Nanobody recognition of a GNAT acetyltransferase domain

The target was an acetyltransferase (GNAT) domain-containing protein from Pseudomonadota.

Target sequence: MTFNYLRPVLFGSTQASGSQTMLTVSRIKTLPDDIEVLSAPANLEGLRFVARLVDEFRSGSNTFSEPGEALFEVRVSGELVAIGGLNVDPYTSSRAVGRVRRTYVHPEHRSRGIGAALIEAIEKHAHGKFDLLRLRTESEAASRFYVRVGFSLVSGDPEVSHVKCLRHP

Starting nanobody, numbered sequentially along the chain: QVQLVESGGGLVQAGGSLRLSCAASRSTWLVLAMGWYRQAPGKQRELVADILLSGSITYADSVKGRFTIARDNAKNTAYLQMNSLKPEDTAVYYCNAFLYNGDLASLWGQGTQVTVSS

Predicted starting complex, target first:
């Protein structure tokens, strides 16, 4: 299922044309051919999880294909700007716990609602399949983002920094 | 050990108001969600209202506009304000909470009778 987000033009004192483009959030079953659009800037930031995503997908060790799992891409005017996924949480035996994984937004597209659109798509997919979402981040900026989109900061487990209940839509 | 302490039920005339409360006392667990379900005799238990730690709220259609749920996170307490009560609101109201401390647990209160007379 493909989720499409059409953003209206915010007309101010200038003619910004970013809104003439379609922001799309799509579930994908294969890696995008242009995934290195995200790998390259992630490497420059010292973040290895995009490369790990690619390696694990290509080797078959994590293709986001267990029941309830999904991988999403975000494009703006056809350009890949974000990726993020949902796994069954491997750090617990409960299959009712999902894990937000491998979430990356291109640096030049941050603070423009793309991360929120991606998390919204992940949560919509997770509803009815998982009771709880968990994730781990050590980034203060990412932590503030996840709190803003409704996750709660937790402590006491080195593999979990944020949780969100999926009790009801 | 966490317990839910419920209060606020009783008998009221149609058009009246009641306020339910539910506290997850002495919890070291994070209270991710709190809410109320109700069950009338011979009927299935149904959701009335639910509030997540994030502030997201859900109401059953039958109570929208009449009931308001809120929570005080410092006290781990939820409140259900029930206005414009109708005889069909008569039921046992059960508090439910989802708790987290690495494990996820669902906890139910003992139930509070609400009776609305015509």
């Amino acid at each position: 299922m493909t989720f499409n987000y059409l953003r209206p033009v915010l007309f101010g004192s200038t003619q910004a044309s970013g809104s003439q483009t379609m922001l799309t959030v799509s579930r994908i079953k294969t890696l995008p051919d242009d995934i290195e659009v995200l790998s390259a800037p992630a490497n420059l930031e010292g973040l290895r999880f995009v490369a790990r995503l690619v390696d694990e997908f290509r080797s078959g060790s994590n293709t986001f294909s267990e029941p309830g799992e999904a991988l999403f891409e975000v494009r703006v005017s056809g350009e890949l700007v974000a990726i993020g996924g949902l796994n069954v949480d491997p750090y617990t035996s409960s299959r009712a716990v999902g894990r937000v994984r491998r979430t990356y937004v291109h640096p030049e597209h941050r603070s423009r609602g793309i991360g929120a659109a991606l998390i919204e798509a992940i949560e919509k997919h997770a509803h009815g399949k998982f009771d709880l979402l968990r994730l781990r981040t050590e980034s203060e900026a990412a932590s503030r983002f996840y709190v803003r989109v409704g996750f709660s900061l937790v402590s006491g487990d080195p593999e979990v920094s944020h949780v969100k209940c999926l009790r009801h839509p | 050990q966490v317990q839910l302490v419920e209060s606020g039920g009783g008998l009221v005339q149609a058009g009246g108001s009641l306020r339910l409360s539910c506290a997850a006392s002495r919890s070291t667990w994070l209270v991710l969600a709190m809410g109320w379900y109700r069950q009338a005799p011979g009927k299935q238990r149904e959701l009335v209202a639910d509030i997540l730690l994030s502030g997201s709220i859900t109401y059953a259609d039958s109570v929208k506009g009449r009931f308001t749920i809120a929570r005080d996170n410092a006290k781990n307490t939820a409140y259900l304000q029930m206005n414009s009560l109708k005889p069909e609101d008569t039921a046992v109201y059960y508090c439910n909470a989802f708790l987290y401390n690495g494990d996820l647990a669902s906890l139910w209160g003992q139930g509070t009778q609400v009776t609305v007379s015509s």

All structures and binding effects described here came from computation rather than measurement.

The first design changed T to K at position 58, in the nanobody's CDR2, where threonine lay against target H168. The variant's interaction was predicted to gain greatly in strength over the starting sequence. Lysine kept that contact and also reached P169, the last residue of the target chain. Its greater length probably helped, although the added contact may not have been the whole explanation. This design became the parent sequence.

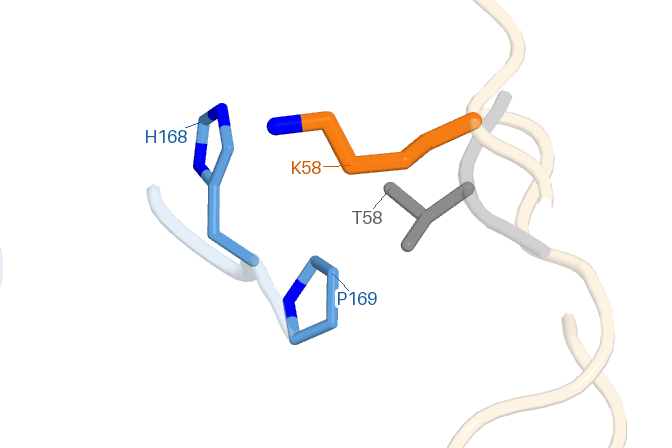
T to K at position 58 beside H168 and P169, with the old side chain gray, the new one orange and target residues blue. These views use one predicted model apiece and draw its polar contacts as dashes; only those that persist from model to model count as bonds in the text.

The next mutation was L to W at position 32 in CDR1, where leucine rested on C165 in a target strand. Set against the parent sequence, the variant was a far weaker binder in the prediction. No reliable arrangement of the complex emerged, so its contacts could not be read. The large indole ring may have overfilled a space suited to leucine. Leucine was retained.

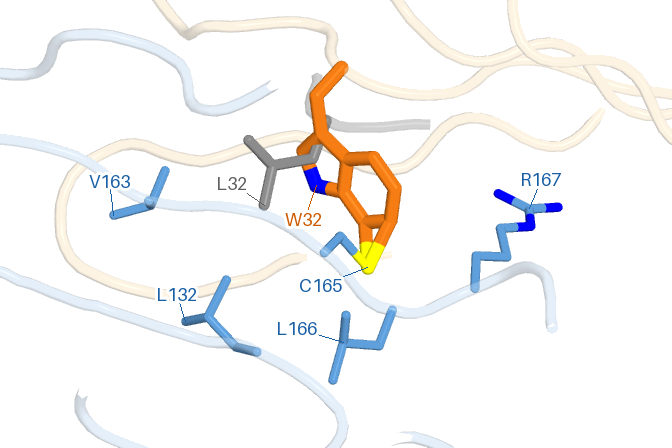
L to W at position 32, with target L132, V163, C165, L166 and R167.

Also in CDR1, L to G at position 30 removed a side chain that only grazed target S152, V154 and V163. This seemed to leave the predicted affinity lower, and the mutation was dropped. Glycine made no lasting contact with the target. Even light nonpolar contact may have been useful here, or glycine's flexibility may have loosened the loop.

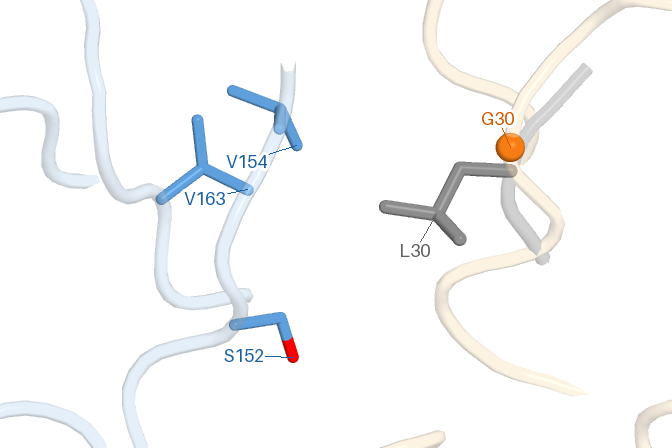
L to G at position 30, near target S152, V154 and V163.

K to F at position 58 replaced the lysine lying against target H168 and P169. Under this mutation, the modelled interface became neither appreciably stronger nor weaker. Phenylalanine rested on H168 alone, suggesting that a large uncharged side chain could serve about as well, without the positive charge or the P169 contact. The parent sequence kept lysine.

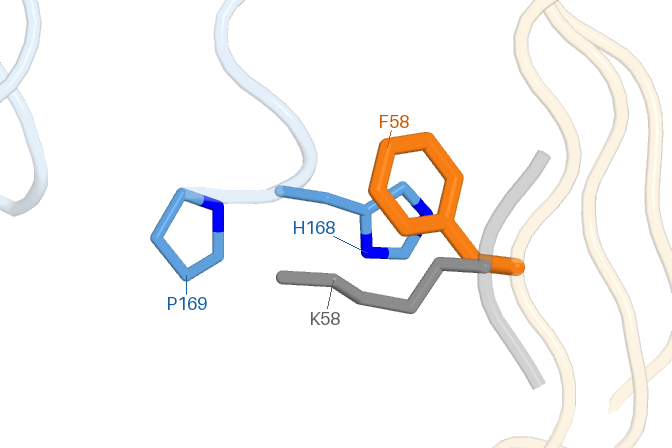
K to F at position 58, beside target H168 and P169.

G to W at position 35 in CDR1 altered a residue that just brushed target R167. The computed interaction lost much of its strength against the parent sequence, and the complex could not be modelled with confidence. This position usually lies on a strand of the nanobody fold, where a bulky ring may have crowded its neighbours or obstructed the target's arginine. Glycine stayed.

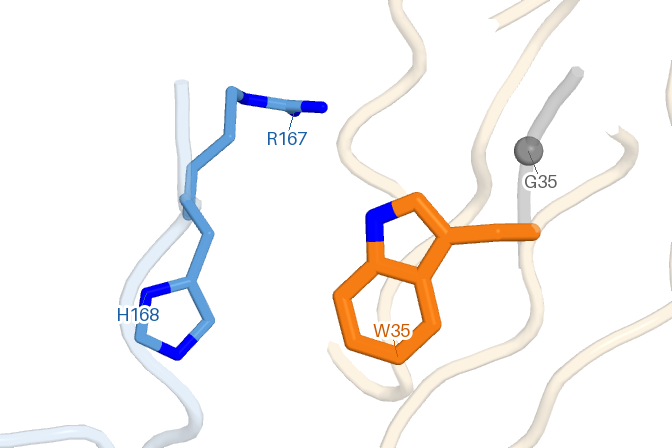
G to W at position 35, with target R167 and H168.

In CDR3, F to L at position 98 exchanged a ring that contacted target D131, C165 and R167. Compared with the parent sequence, the variant was predicted to be a roughly equivalent binder. Leucine still met C165 and R167, though not D131. Nonpolar bulk apparently mattered more here than aromatic character. With nothing gained, phenylalanine was kept.

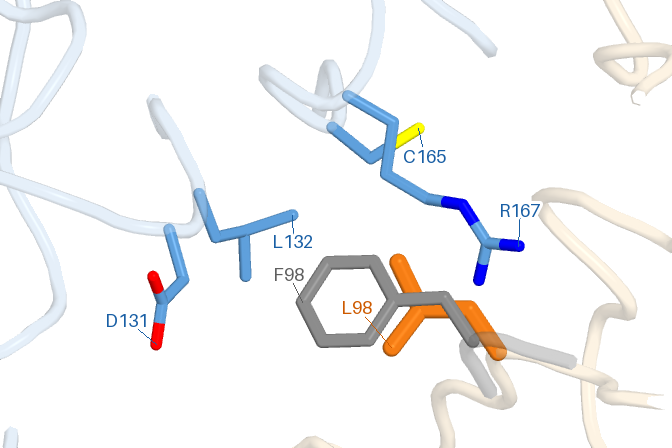
F to L at position 98, with target D131, L132, C165 and R167.

K to Y at position 58 put a phenol ring in place of the lysine that touched target H168 and P169. Predicted affinity appeared to remain about where it was. Yet tyrosine held no consistent contact with the target, so the contacts did not explain why it matched lysine. The parent sequence was unchanged.

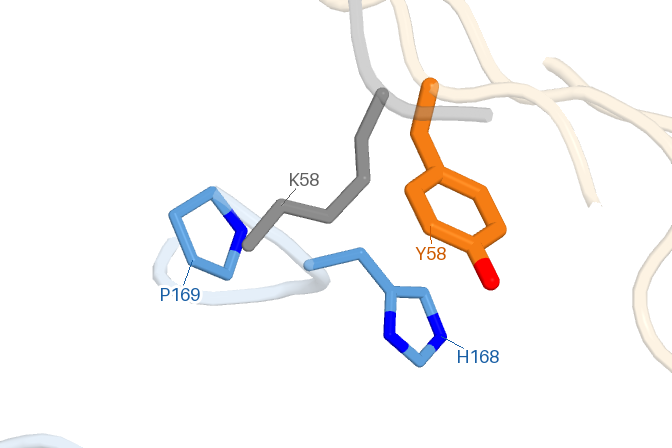
K to Y at position 58, near target H168 and P169.

K to N at position 58 substituted a short amide for the same lysine, the partner of target H168 and P169. With this mutation the interface was computed to become weaker. Asparagine only skimmed H168, and nanobody F98 lost its contact with target D131. Like the original threonine, asparagine may have been too small for this position. Lysine remained.

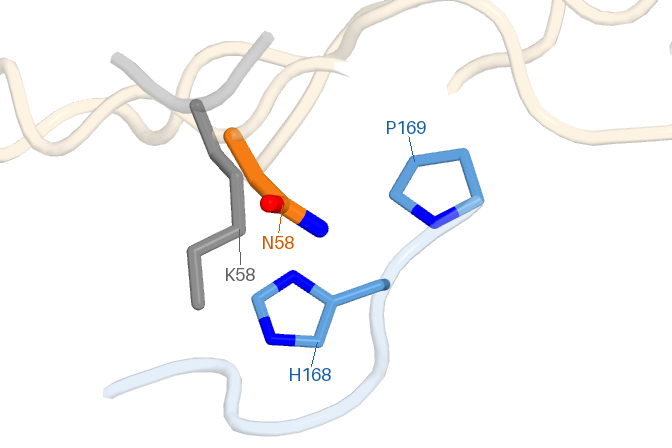
K to N at position 58, beside target H168 and P169.

G to N at position 102 added a side chain in CDR3, where glycine made only faint contact with target R134. The modelled interaction kept roughly the strength of the parent sequence. Asparagine brushed target R134, G156 and D157, while nanobody F98 lost touch with target D131. The amide apparently had room but found no firm partner, and it was not adopted.

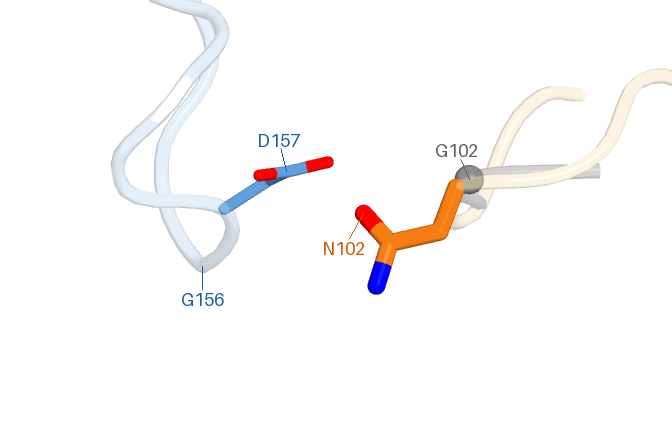
G to N at position 102, near target G156 and D157.

D to N at position 50 neutralized the CDR2 aspartate that formed a salt bridge with target R167. Relative to the parent sequence, the variant was expected to be a weaker binder. Asparagine hydrogen-bonded to target H168 and lay against it and P169. Nanobody A33 shifted from target R167 to P169, nanobody N96 lost its hydrogen bond to R167, and nanobody F98 parted from target D131. New contacts ran from nanobody Y37 to the P169 backbone and from nanobody L52 to target C165, but evidently did not compensate. The negative charge probably held R167 in place for several partners, and aspartate was retained.

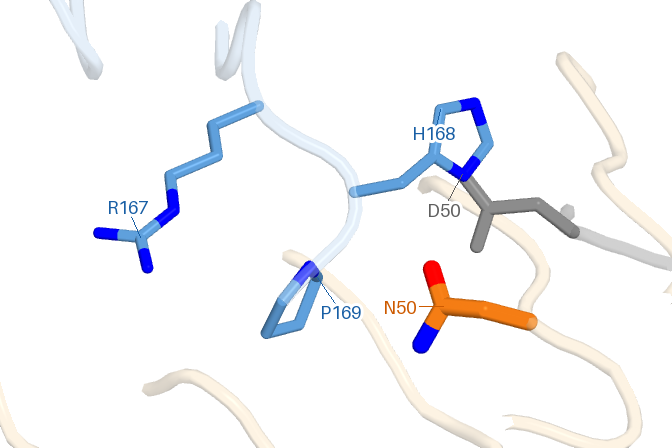
D to N at position 50, with target R167, H168 and P169.

S to N at position 54 changed a CDR2 serine that sat against G150 in a target loop. This appeared to raise the predicted affinity. Asparagine formed a hydrogen bond to the backbone of G150, although nanobody Y100 lost contact with target V154. Glycine leaves its backbone accessible, and the longer amide probably reached it more readily than the serine hydroxyl had. This design, carrying K58 and N54, became the parent sequence.

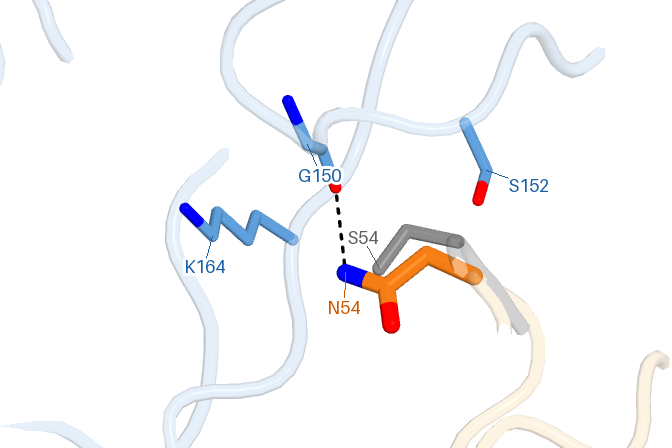
S to N at position 54, with target G150, S152 and K164.

L to I at position 52 swapped a CDR2 leucine resting on target H168 for its isomer. Under this mutation the modelled interface weakened. Isoleucine still rested on H168, so the contacts offered no explanation. Branching closer to the backbone may have fitted the site less well. Leucine was kept.

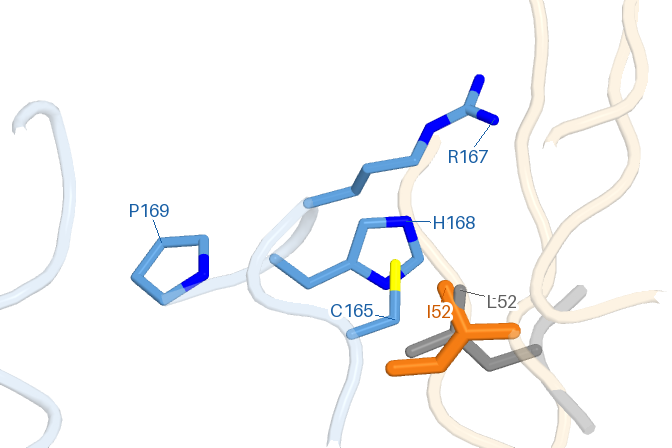
L to I at position 52, with target C165, R167, H168 and P169.

K to S at position 58 shortened a lysine that, in this parent sequence, contacted target H168. The interaction was predicted to lose a great deal of strength. Serine had no persistent contact with the target and was discarded. Across this position, the larger lysine, phenylalanine and tyrosine had fared better than threonine, asparagine and serine. Size seemed the common factor, though tyrosine showed that direct contact could not account for everything.

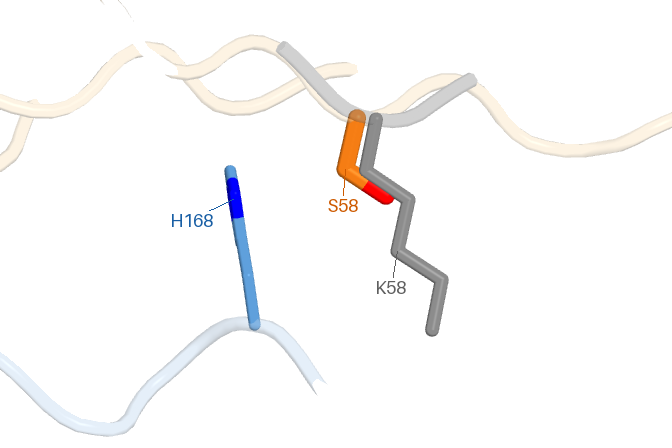
K to S at position 58, near target H168.

S to H at position 56 enlarged a CDR2 residue that lightly touched target H168. Beside the parent sequence, the variant was computed to be a weaker binder. The new histidine both lay against H168 and hydrogen-bonded to it, so the contacts alone would have suggested otherwise. Fitting the ring in, or stripping water from it, may have cost more than the bond returned. Serine stayed.

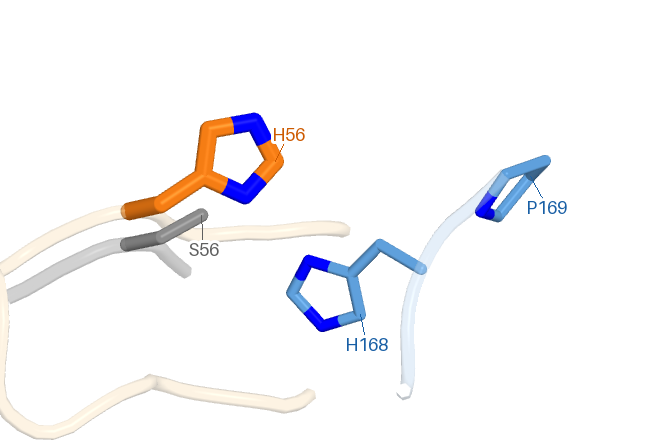
S to H at position 56, with target H168 and P169.

L to N at position 52 put a polar side chain where leucine leaned on target H168. The modelled affinity seemed to fall. Asparagine preserved the contact and added a hydrogen bond to H168, to no net benefit. Taken with the isoleucine result, this suggested that the site preferred leucine's particular shape and nonpolar surface. The parent sequence kept leucine.

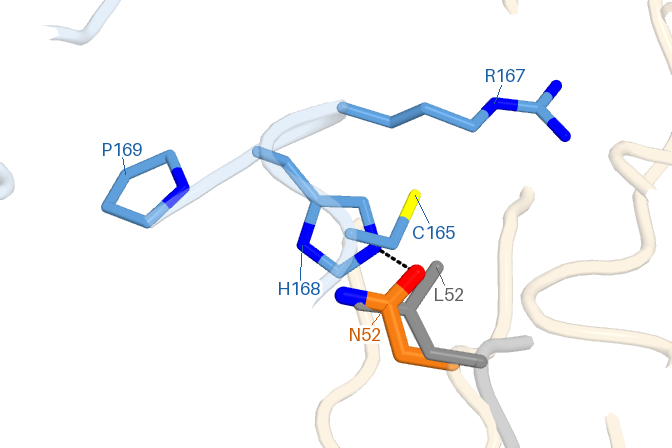
L to N at position 52, with target C165, R167, H168 and P169.

L to R at position 53 introduced a positive charge in CDR2, where leucine made glancing contact with target S152. With this mutation, the interface was expected to become weaker. Arginine likewise only grazed S152, and nanobody L32 gained contact with target V163. These contacts did not account for the loss, though a charge without an acidic partner may have been unfavourable. The mutation was not carried forward.

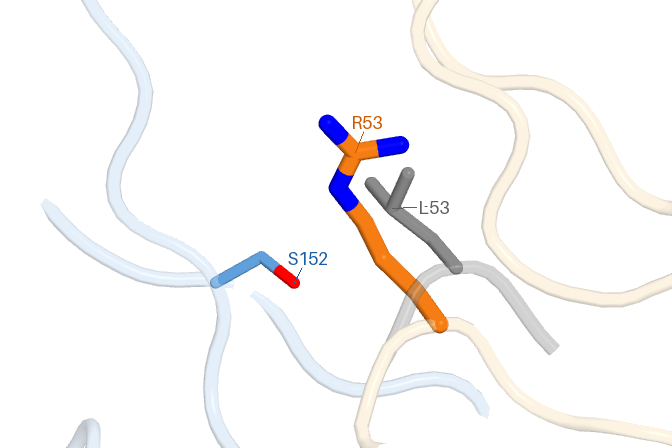
L to R at position 53, beside target S152.

L to P at position 104 altered a CDR3 leucine that lay on V97 and L132 in the target's strands. The computed interaction gained strength over the parent sequence. Proline kept both partners, and new contacts appeared around it. The backbone of nanobody G102 hydrogen-bonded to target R134, nanobody D103 hydrogen-bonded to target T92, and nanobody L32 met target V163. Proline restricts backbone rotation and probably held CDR3 in a shape suited to these bonds. The mutation was kept.

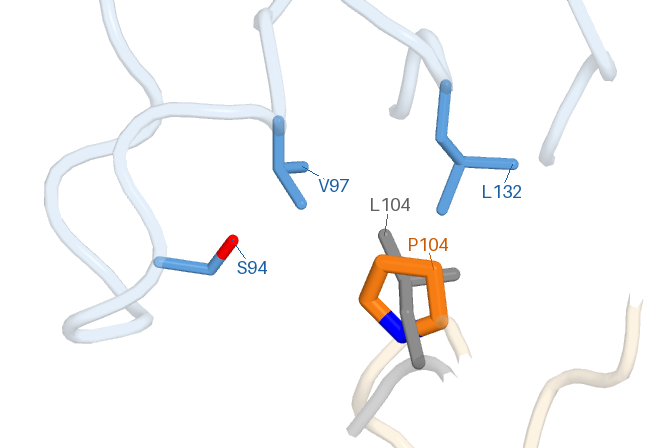
L to P at position 104, with target S94, V97 and L132.

The best design overall combined N54, K58 and P104. Its complex was modelled with confidence, and it was predicted to bind far better than the starting nanobody.

Final sequence: QVQLVESGGGLVQAGGSLRLSCAASRSTWLVLAMGWYRQAPGKQRELVADILLNGSIKYADSVKGRFTIARDNAKNTAYLQMNSLKPEDTAVYYCNAFLYNGDPASLWGQGTQVTVSS

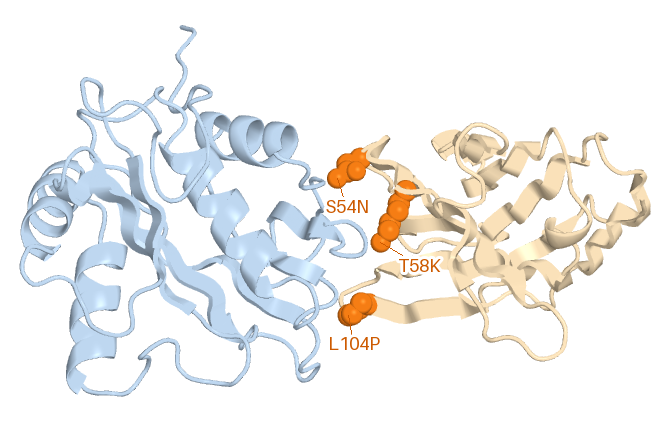
The whole final complex, with the target pale blue, the nanobody pale orange and side chains that differ from the start as orange spheres.

For this target, the predictions favoured a binder built around R167 and H168 at the end of the target chain. Target R167 called for an acidic partner at nanobody position 50, accompanied by a hydrogen bond from N96 and packing from A33 and F98, for which leucine was an adequate substitute. Beside target H168, the preference was for leucine at nanobody position 52, serine over histidine at 56, and a long or large side chain at 58. An amide at nanobody position 54 suited the backbone of target G150.

The target's strands were met largely by nonpolar side chains. Nanobody L32 covered target V163 and C165. Nanobody Y100, which was never varied, lay across target L132, R134, V154 and V163 and hydrogen-bonded to R134. Proline at nanobody position 104 suited target V97 and L132 while apparently positioning its loop for hydrogen bonds.

The predictions weighed most heavily against tryptophan at nanobody positions 32 and 35 and short polar residues, especially serine, at 58. They also disfavoured losing the charge at 50, glycine at 30, isoleucine at 52 and arginine at 53. Mutations that brought a new hydrogen bond to target H168, at nanobody positions 50, 52 and 56, all lowered predicted affinity, so such a bond was not in itself a sign of a better design.